Side-chain swaps in a minibinder against a RimJ/RimL acetyltransferase

The target is a bacterial protein N-acetyltransferase of the RimJ/RimL family, possibly a single domain of it. All structures and binding effects described here come from computation, and none has been measured.

Target sequence: MIIRQITESDASAHLELCKTIDGESSFMLFEAGERKTTEVEHRERLHKLLASGNSVIFVAETEEGKLVGYLTAVGGEANRNKHSIYIVIGILKAFTGQRIGTKLFEALELWARTKGITRLSLGLMEPNQNAFALYSKMGFELEGRKKDVFKVDGLFVDELIMGKRLI

Starting binder, 81 residues: SEELYRRKAEAKSNFLRAQGRYIRALNRFRRAQDRRRRGGKVSAARLRRLERRAMRLRRRFLAAIDAVLYYRRLILAAESQ

The two are predicted to dock like this:
């Protein structure tokens, strides 16, 4: 298992990975098939992200070259918030429980120290025990709760906000 | 402030227990809802009872989250003095 930064040549495989994960979990923002992003749009967004200097995507790649997990870290666009990143992470169900999430966060923290980033943040759906356990293990702490942010299978679900300081 | 950190840790432990109870009840409700939607033998009364239990446990879980956030605020206030 290799953890590495994404390149633009990964655009197609990365988009397919995102779409597959959408369909595997009720805790991702998009439902199965809801993500309509084209490969062209995805590549363009990736190009912009990689050019920013304070954003990054890490991917988990098998020995066979298959992408099985990702971590997206988007930095603030303004001088007042460029030290802060927001994180989204997704891992294929068949590859959970193999410490891939831990390895993705470890790679991010090393990268973040080189970029003057001092704050990591993320959100999760309140029933998502596995995500909460992973984020707590990586040193994230609860910072807030936003009410009724999602509606899943007819039930309102709150968003939990977690953060970590790197200083 | 060592006492505040201990109280926060205790609140987090309680939150994790409340989370477990809530998630188990939520899953029972969702499975029953699914079975009834597919024509399975689940009464409307049973479904309502499972939903009420899940929602009661959700309220306790969310209150436990708020307790953790409360001690976080106290710690931040104490450290800013």
């Amino acid at each position: 298992m290799i953890i590495r930064q994404i390149t633009e040549s990964d655009a197609s495989a990365h988009l397919e990975l995102c779409k597959t994960i959408d369909g595997e979990s009720s805790f991702m923002l998009f439902e199965a098939g809801e993500r309509k992003t084209t490969e062209v749009e995805h590549r363009e967004r990736l190009h912009k992200l990689l050019a920013s200097g304070n954003s990054v995507i890490f991917v988990a790649e098998t020995e066979e070259g298959k992408l099985v997990g990702y971590l997206t870290a988007v930095g603030g666009e303004a001088n007042r918030n460029k030290h802060s990143i927001y994180i989204v992470i997704g891992i294929l169900k068949a590859f959970t429980g193999q410490r891939i999430g831990t390895k993705l966060f470890e790679a991010l923290e090393l990268w973040a120290r080189t970029k003057g980033i001092t704050r990591l943040s993320l959100g999760l759906m309140e029933p998502n025990q596995n995500a909460f356990a992973l984020y707590s293990k990586m040193g994230f702490e609860l910072e807030g709760r936003k009410k009724d942010v999602f509606k899943v299978d007819g039930l309102f679900v709150d968003e939990l906000i977690m953060g970590k300081r790197l200083i | 402030s060592e006492e505040l950190y201990r109280r926060k840790a205790e609140a987090k432990s309680n939150f994790l227990r409340a989370q477990g109870r809530y998630i188990r009840a939520l899953n029972r409700f969702r499975r029953a809802q699914d079975r009834r939607r597919r024509g399975g033998k689940v009464s409307a009364a049973r479904l309502r009872r499972l939903e009420r239990r899940a929602m009661r446990l959700r309220r306790r879980f969310l209150a436990a989250i708020d307790a953790v956030l409360y001690y976080r605020r106290l710690i931040l206030a104490a450290e800013s003095q």

The target's site spans a helix carrying Gln129 and Phe132, strands carrying Glu141 to Arg145 and Leu155 to Leu160, and loop residues including Glu126, Pro127 and Asp153. The binder meets it with two helices. Each mutant is made from and compared with the template, the best design so far, which is initially the starting binder. Swaps always refer to binder residues.

1. Gln19→Met replaces a first-helix residue that rests against the target's Gln129. The swap is predicted to be tolerated, with no real gain, and the template stands. Methionine keeps that contact and also reaches target Phe132, so the amide appears dispensable.

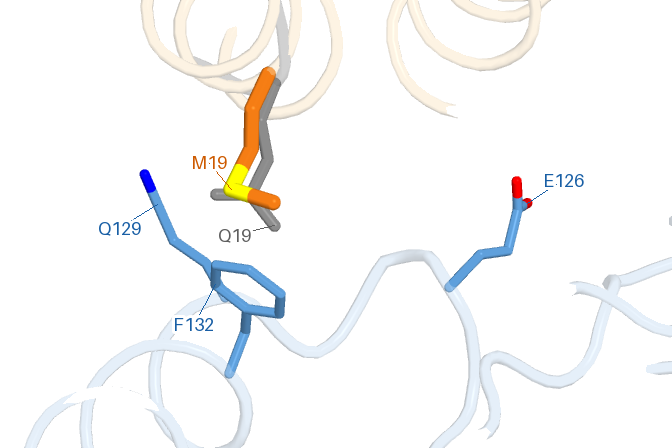
Gln19→Met beside Glu126, Gln129 and Phe132, with the old side chain gray, the new one orange and target residues blue. In every panel, a dashed line is a polar contact in that particular model; the description keeps to bonds found in a majority of the models.

2. Arg58→Glu alters a second-helix residue that forms salt bridges with the target's Glu126 and Asp158. The prediction is severely damaging, and the swap is dropped. No reliable binding arrangement emerges, probably because a negative charge now faces the carboxylates that arginine paired with.

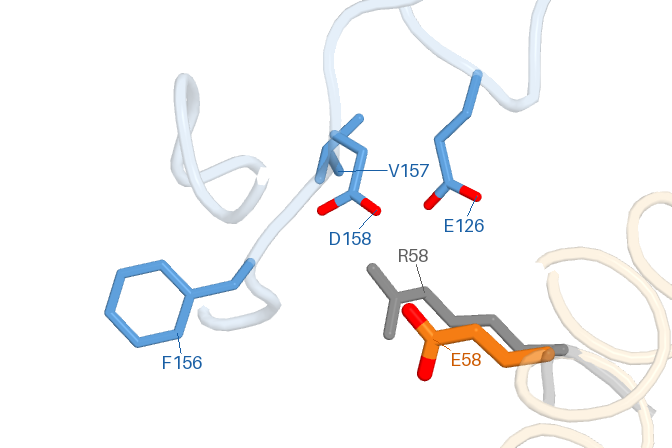
Arg58→Glu laid onto the template's pose, with target Glu126, Phe156, Val157 and Asp158.

3. Asp66→Trp changes the second-helix partner in a salt bridge with target Arg145. It is predicted to be highly damaging and is discarded. The mutant cannot be placed on the target with confidence; lost charge pairing, the bulky indole, or both may be responsible.

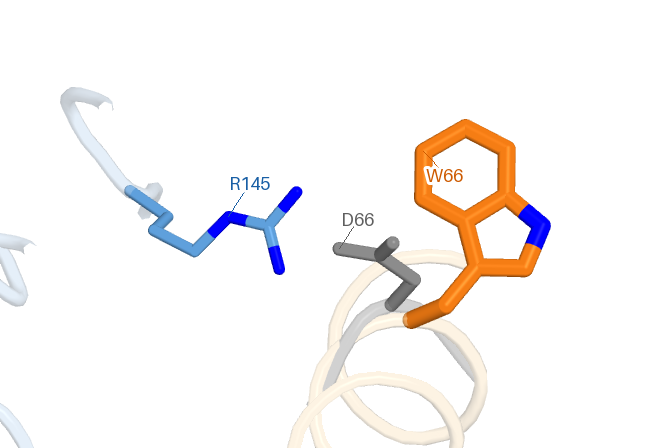
Asp66→Trp beside target Arg145.

4. Tyr22→Phe, Arg58→Phe and Ile65→Arg come together. In the template, Tyr22 on the first helix hydrogen-bonds to target Glu126, Arg58 pairs with Glu126 and Asp158, and Ile65 on the second helix lies against Arg145 and Leu160. The set is predicted to be very damaging and is rejected. Its placement is uncertain. It removes polar partners of Glu126 and puts a positive charge near Arg145, but these effects cannot be separated.

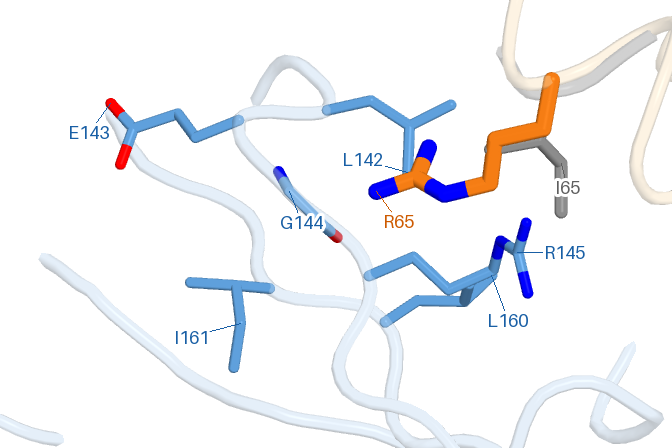
Ile65→Arg laid onto the template's pose, with target Leu142 to Arg145, Leu160 and Ile161.

5. Val68→Glu affects a second-helix contact with target Leu142. Binding is predicted to be essentially unchanged, so the template stays. Glutamate only grazes Leu142, while binder Ile65 shifts from Arg145 to Leu142, perhaps compensating. The salt bridge from binder Lys8 to target Glu141 also disappears without evident net cost.

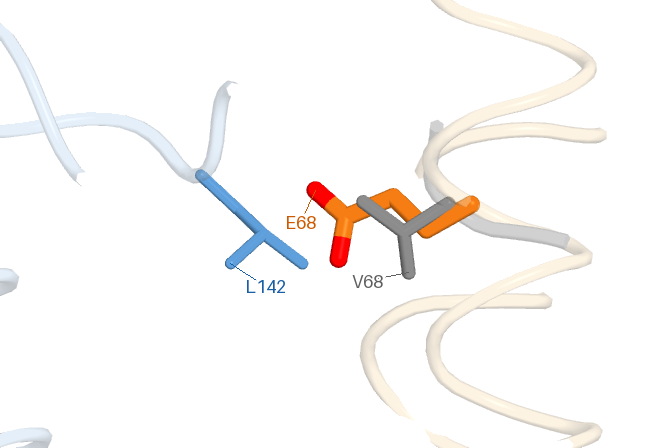
Val68→Glu beside target Leu142.

6. Arg72→Gln replaces a second-helix side chain that lies along target Glu143 and forms a salt bridge with it. This is predicted to be damaging and is not kept. The shorter, neutral glutamine merely brushes Glu141 and Leu142, and losing the hold on Glu143 is the likely cost.

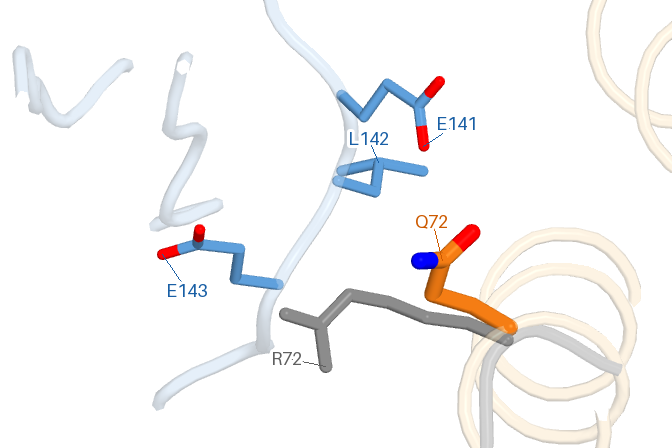
Arg72→Gln with target Glu141, Leu142 and Glu143.

7. Gln33→Ala, Arg58→Lys and Ile75→Pro are combined. Gln33, on the first helix, skims target Asp153, Arg58 bridges Glu126 and Asp158, and Ile75, on the second, has no lasting target contact. The combination is predicted to be damaging, and the template is retained. Ala33 and Pro75 make no stable contact. Lys58 keeps Glu126 but exchanges Asp158 for a hydrogen bond to the Phe156 backbone. Binder Lys8 loses target Glu141, Leu16 loses Phe132, and Arg72 gains a salt bridge to Glu141 while packing less against Glu143. Proline may also distort the helix, so no single swap can be blamed.

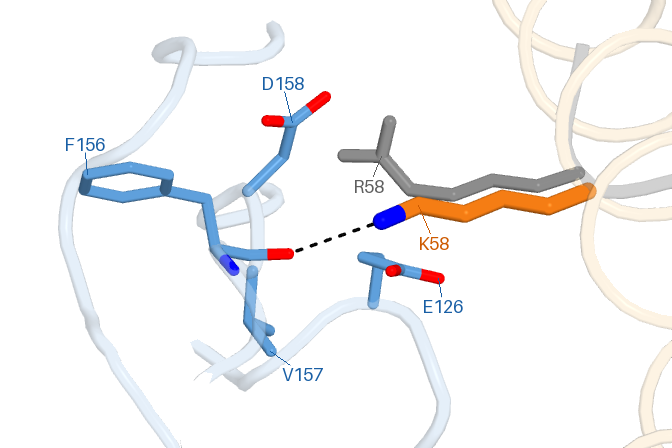
Arg58→Lys with target Glu126, Phe156, Val157 and Asp158.

8. Ile23→Val shortens a first-helix residue touching the target's Pro127 and Gln129. The swap is predicted to be advantageous, and this mutant becomes the template. Valine keeps both contacts, while binder Phe15 gains target Leu160 and binder Gln19 hydrogen-bonds to the Glu126 backbone. The smaller side chain may let the helix settle more favorably.

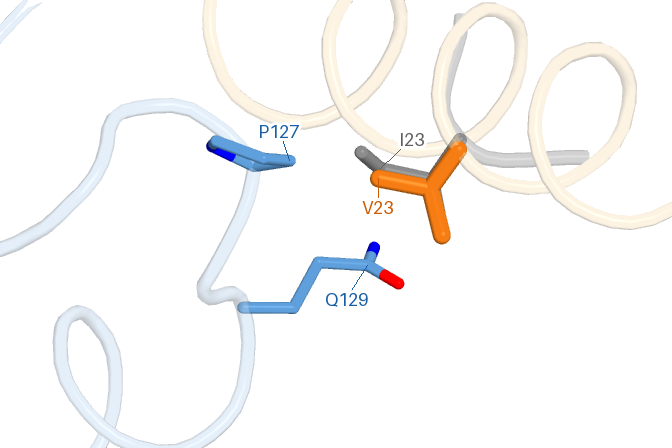
Ile23→Val against target Pro127 and Gln129.

9. Gln33→Arg changes a residue with no persistent target contact in the new template. It is predicted to be tolerated without improvement and is not adopted. Arginine hydrogen-bonds to the backbone of target Asp153, but binder Phe29 leaves target Leu155, possibly offsetting the gain.

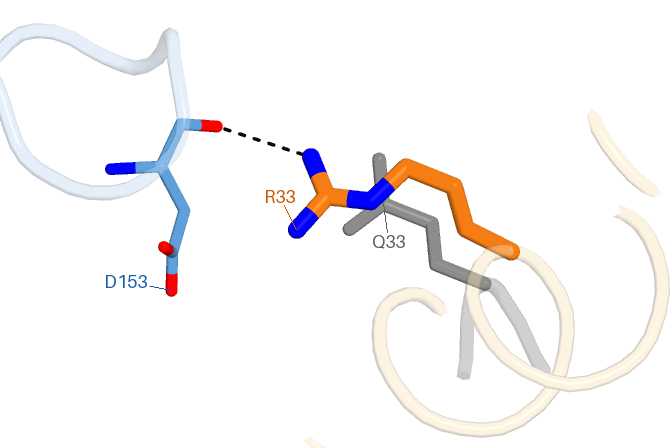
Gln33→Arg near target Asp153.

10. Ile75→Val trims a side chain that makes no regular contact with the target. The predicted effect is neutral, leaving the template in place. Valine also stays clear of the target, which probably explains the indifference.

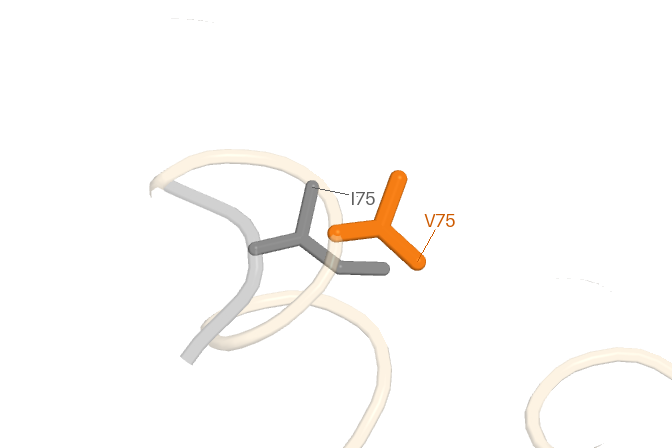
Ile75→Val, with no target residue close enough to draw.

11. Arg72→Lys revisits the residue that lies along and pairs with target Glu143. Although it preserves the charge, the swap is predicted to be strongly damaging and is discarded. Lysine makes only glancing contact with Glu141, Leu142 and Glu143. Binder Phe15 loses target Leu160, though Tyr22 gains Pro127. Taken with the glutamine mutant, this suggests that arginine's reach and flat guanidinium group matter beyond charge alone.

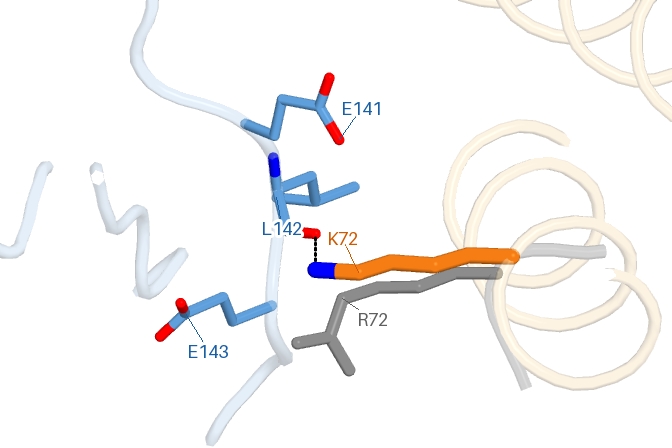
Arg72→Lys with target Glu141, Leu142 and Glu143.

12. Phe15→Met, Gln19→Met and Gln33→Arg all lie on the first helix. Beforehand, Phe15 touches the target's Phe132 and Leu160, Gln19 contacts Gln129 and the Glu126 backbone, and Gln33 has no stable partner. Together they are predicted to be advantageous, and all enter the template. Both methionines rest on Phe132, with Met19 also on Gln129, and Arg33 adds a salt bridge, backbone hydrogen bond and packing with Asp153. Binder Tyr22 hydrogen-bonds to Glu126 and lies against it and Pro127, while Val23 releases Gln129. Flexible methionines may fit well around the Phe132 ring. However, Met19 and Arg33 were each neutral in earlier templates and Met15 is untested alone, so credit belongs to the set.

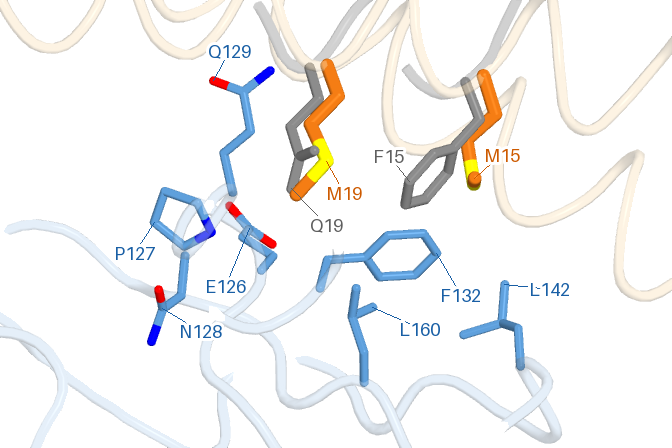
Phe15→Met and Gln19→Met with target Glu126 to Gln129, Phe132, Leu142 and Leu160.

13. Ile65→Val shortens a residue now nestled against the target's Leu142, Arg145 and Leu160. The prediction is advantageous, and valine is carried forward. It touches the same residues only lightly. Relief of crowding is plausible, although the contacts themselves do not explain the gain.

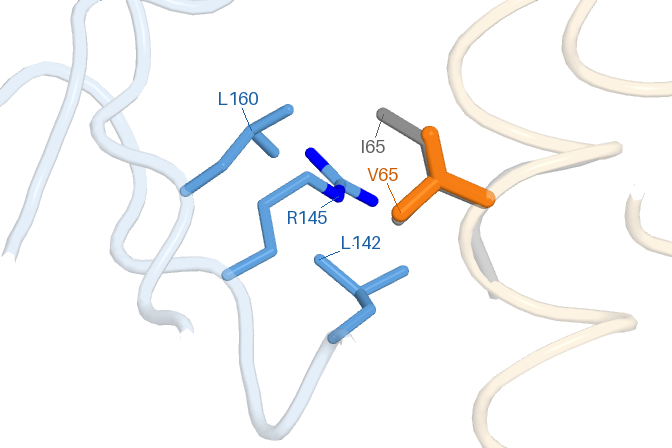
Ile65→Val facing target Leu142, Arg145 and Leu160.

14. Arg33→Ile, Leu62→Lys and Val65→Tyr are made at once. Arg33 pairs with target Asp153, Leu62 on the second helix leans on Glu126 and Arg145, and Val65 grazes Leu142, Arg145 and Leu160. The mutant is predicted to be severely damaging and is set aside. Ile33 loses Asp153, which binder Arg30 takes up, and Phe29 regains target Leu155. Lys62 pairs with Asp158 but sits near the like-charged Arg145. Tyr65 presses on the residues valine grazed and hydrogen-bonds to Asp158, while Tyr22 loses its bond to Glu126. Repulsion and crowding may outweigh the new contacts, but neither is isolated.

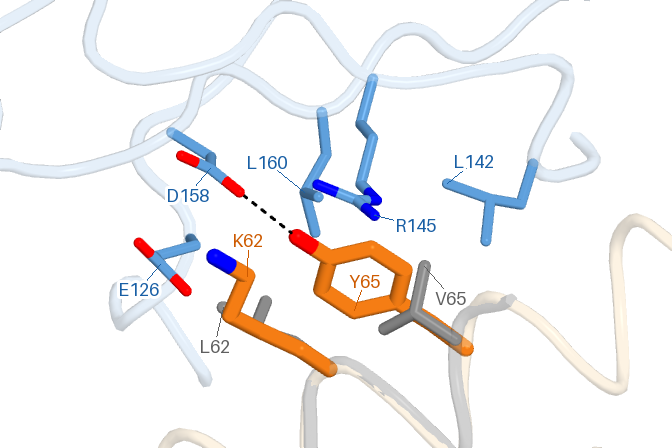
Val65→Tyr and Leu62→Lys with target Glu126, Leu142, Arg145, Asp158 and Leu160.

15. Met19→Tyr replaces the methionine lying on the target's Gln129 and Phe132. It is predicted to be tolerated, with no advantage, and methionine stays. Tyrosine keeps those contacts, adds Glu126, and hydrogen-bonds to the Glu126 and Asn128 backbones. Binder Tyr22 and Val23 lose their packing against Glu126 and Pro127, respectively, so gains and losses may cancel.

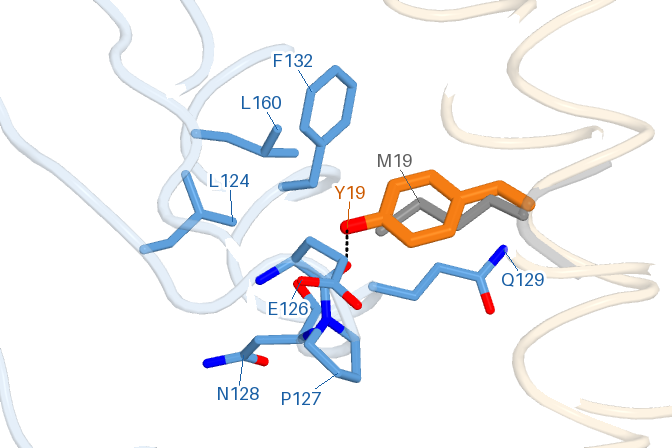
Met19→Tyr with target Leu124, Glu126 to Gln129, Phe132 and Leu160.

16. Tyr22→Arg, Phe61→Tyr and Leu69→Tyr span both helices. Tyr22 engages the target's Glu126 and Pro127, Phe61 rests on Glu126, and Leu69 covers Leu142, Glu143 and Gly144. Predicted to be highly damaging, the set is rejected. No dependable complex is obtained. Tyrosine could be too bulky against the strand, or the packing around Glu126 could be upset; the cause is unresolved.

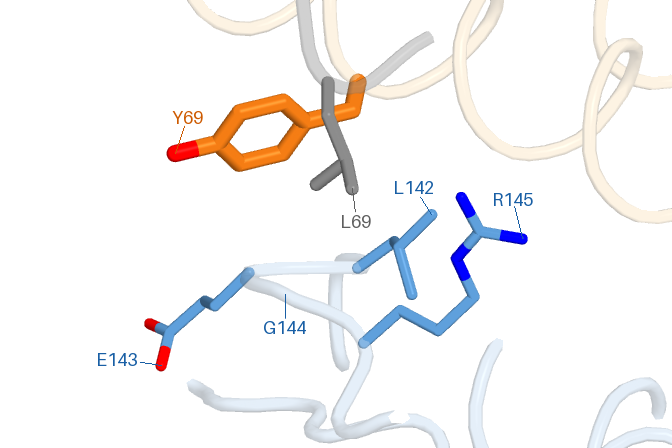
Leu69→Tyr over target Leu142, Glu143, Gly144 and Arg145.

17. Arg58→His again changes the partner of the target's Glu126 and Asp158. It is predicted to be very damaging, and arginine is retained. Histidine touches and hydrogen-bonds to Glu126 but forms no salt bridge. Binder Tyr22 loses Glu126 and Leu26 loses Pro127, although Val23 regains Gln129. Short and largely neutral, histidine probably cannot span the two carboxylates, which none of the replacements here is seen to do.

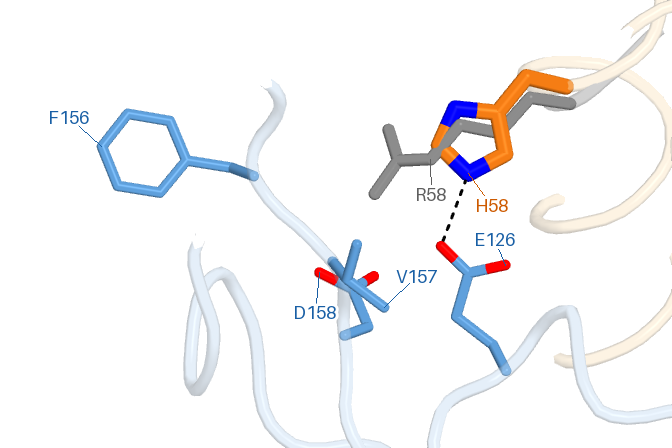
Arg58→His with target Glu126, Phe156, Val157 and Asp158.

The best design is mutant 13, carrying Phe15→Met, Gln19→Met, Ile23→Val, Gln33→Arg and Ile65→Val. It is predicted to be greatly advantageous relative to the starting binder, and its interface is modelled with confidence.

Final binder: SEELYRRKAEAKSNMLRAMGRYVRALNRFRRARDRRRRGGKVSAARLRRLERRAMRLRRRFLAAVDAVLYYRRLILAAESQ

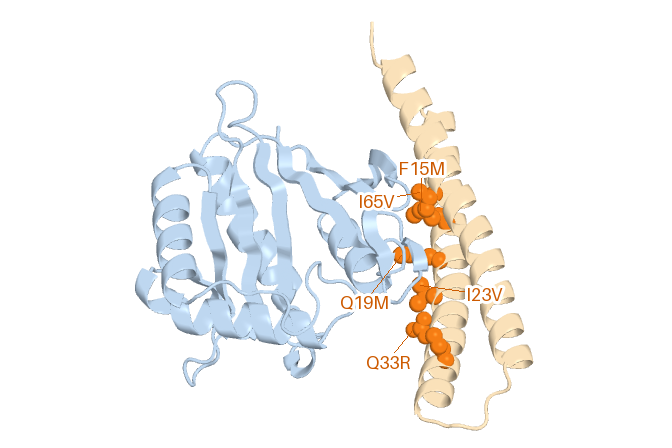
The final complex, with the target pale blue, the binder pale orange and side chains that differ from the start as orange spheres.

Against this target, the predictions most clearly favor three charged binder residues: Arg58 between the target's Glu126 and Asp158, Asp66 opposite Arg145, and Arg72 along Glu143. Around them, they favor moderately sized nonpolar side chains, with Val23 at Pro127, Val65 near Leu142 and Leu160, and Met15 and Met19 on Phe132, the methionines in combination with Arg33 at Asp153. Binder Tyr22, Phe61 and Leu62 around target Glu126, and Leu69 over the strand, are worth keeping, though they were changed only in groups. Positions 19, 68 and 75 accept the alternatives tried singly. The predictions argue against replacing Arg58 or Arg72, even with another basic residue, and against tryptophan at 66. More tentatively, they disfavor bulk at 65 and positive charge beside target Arg145.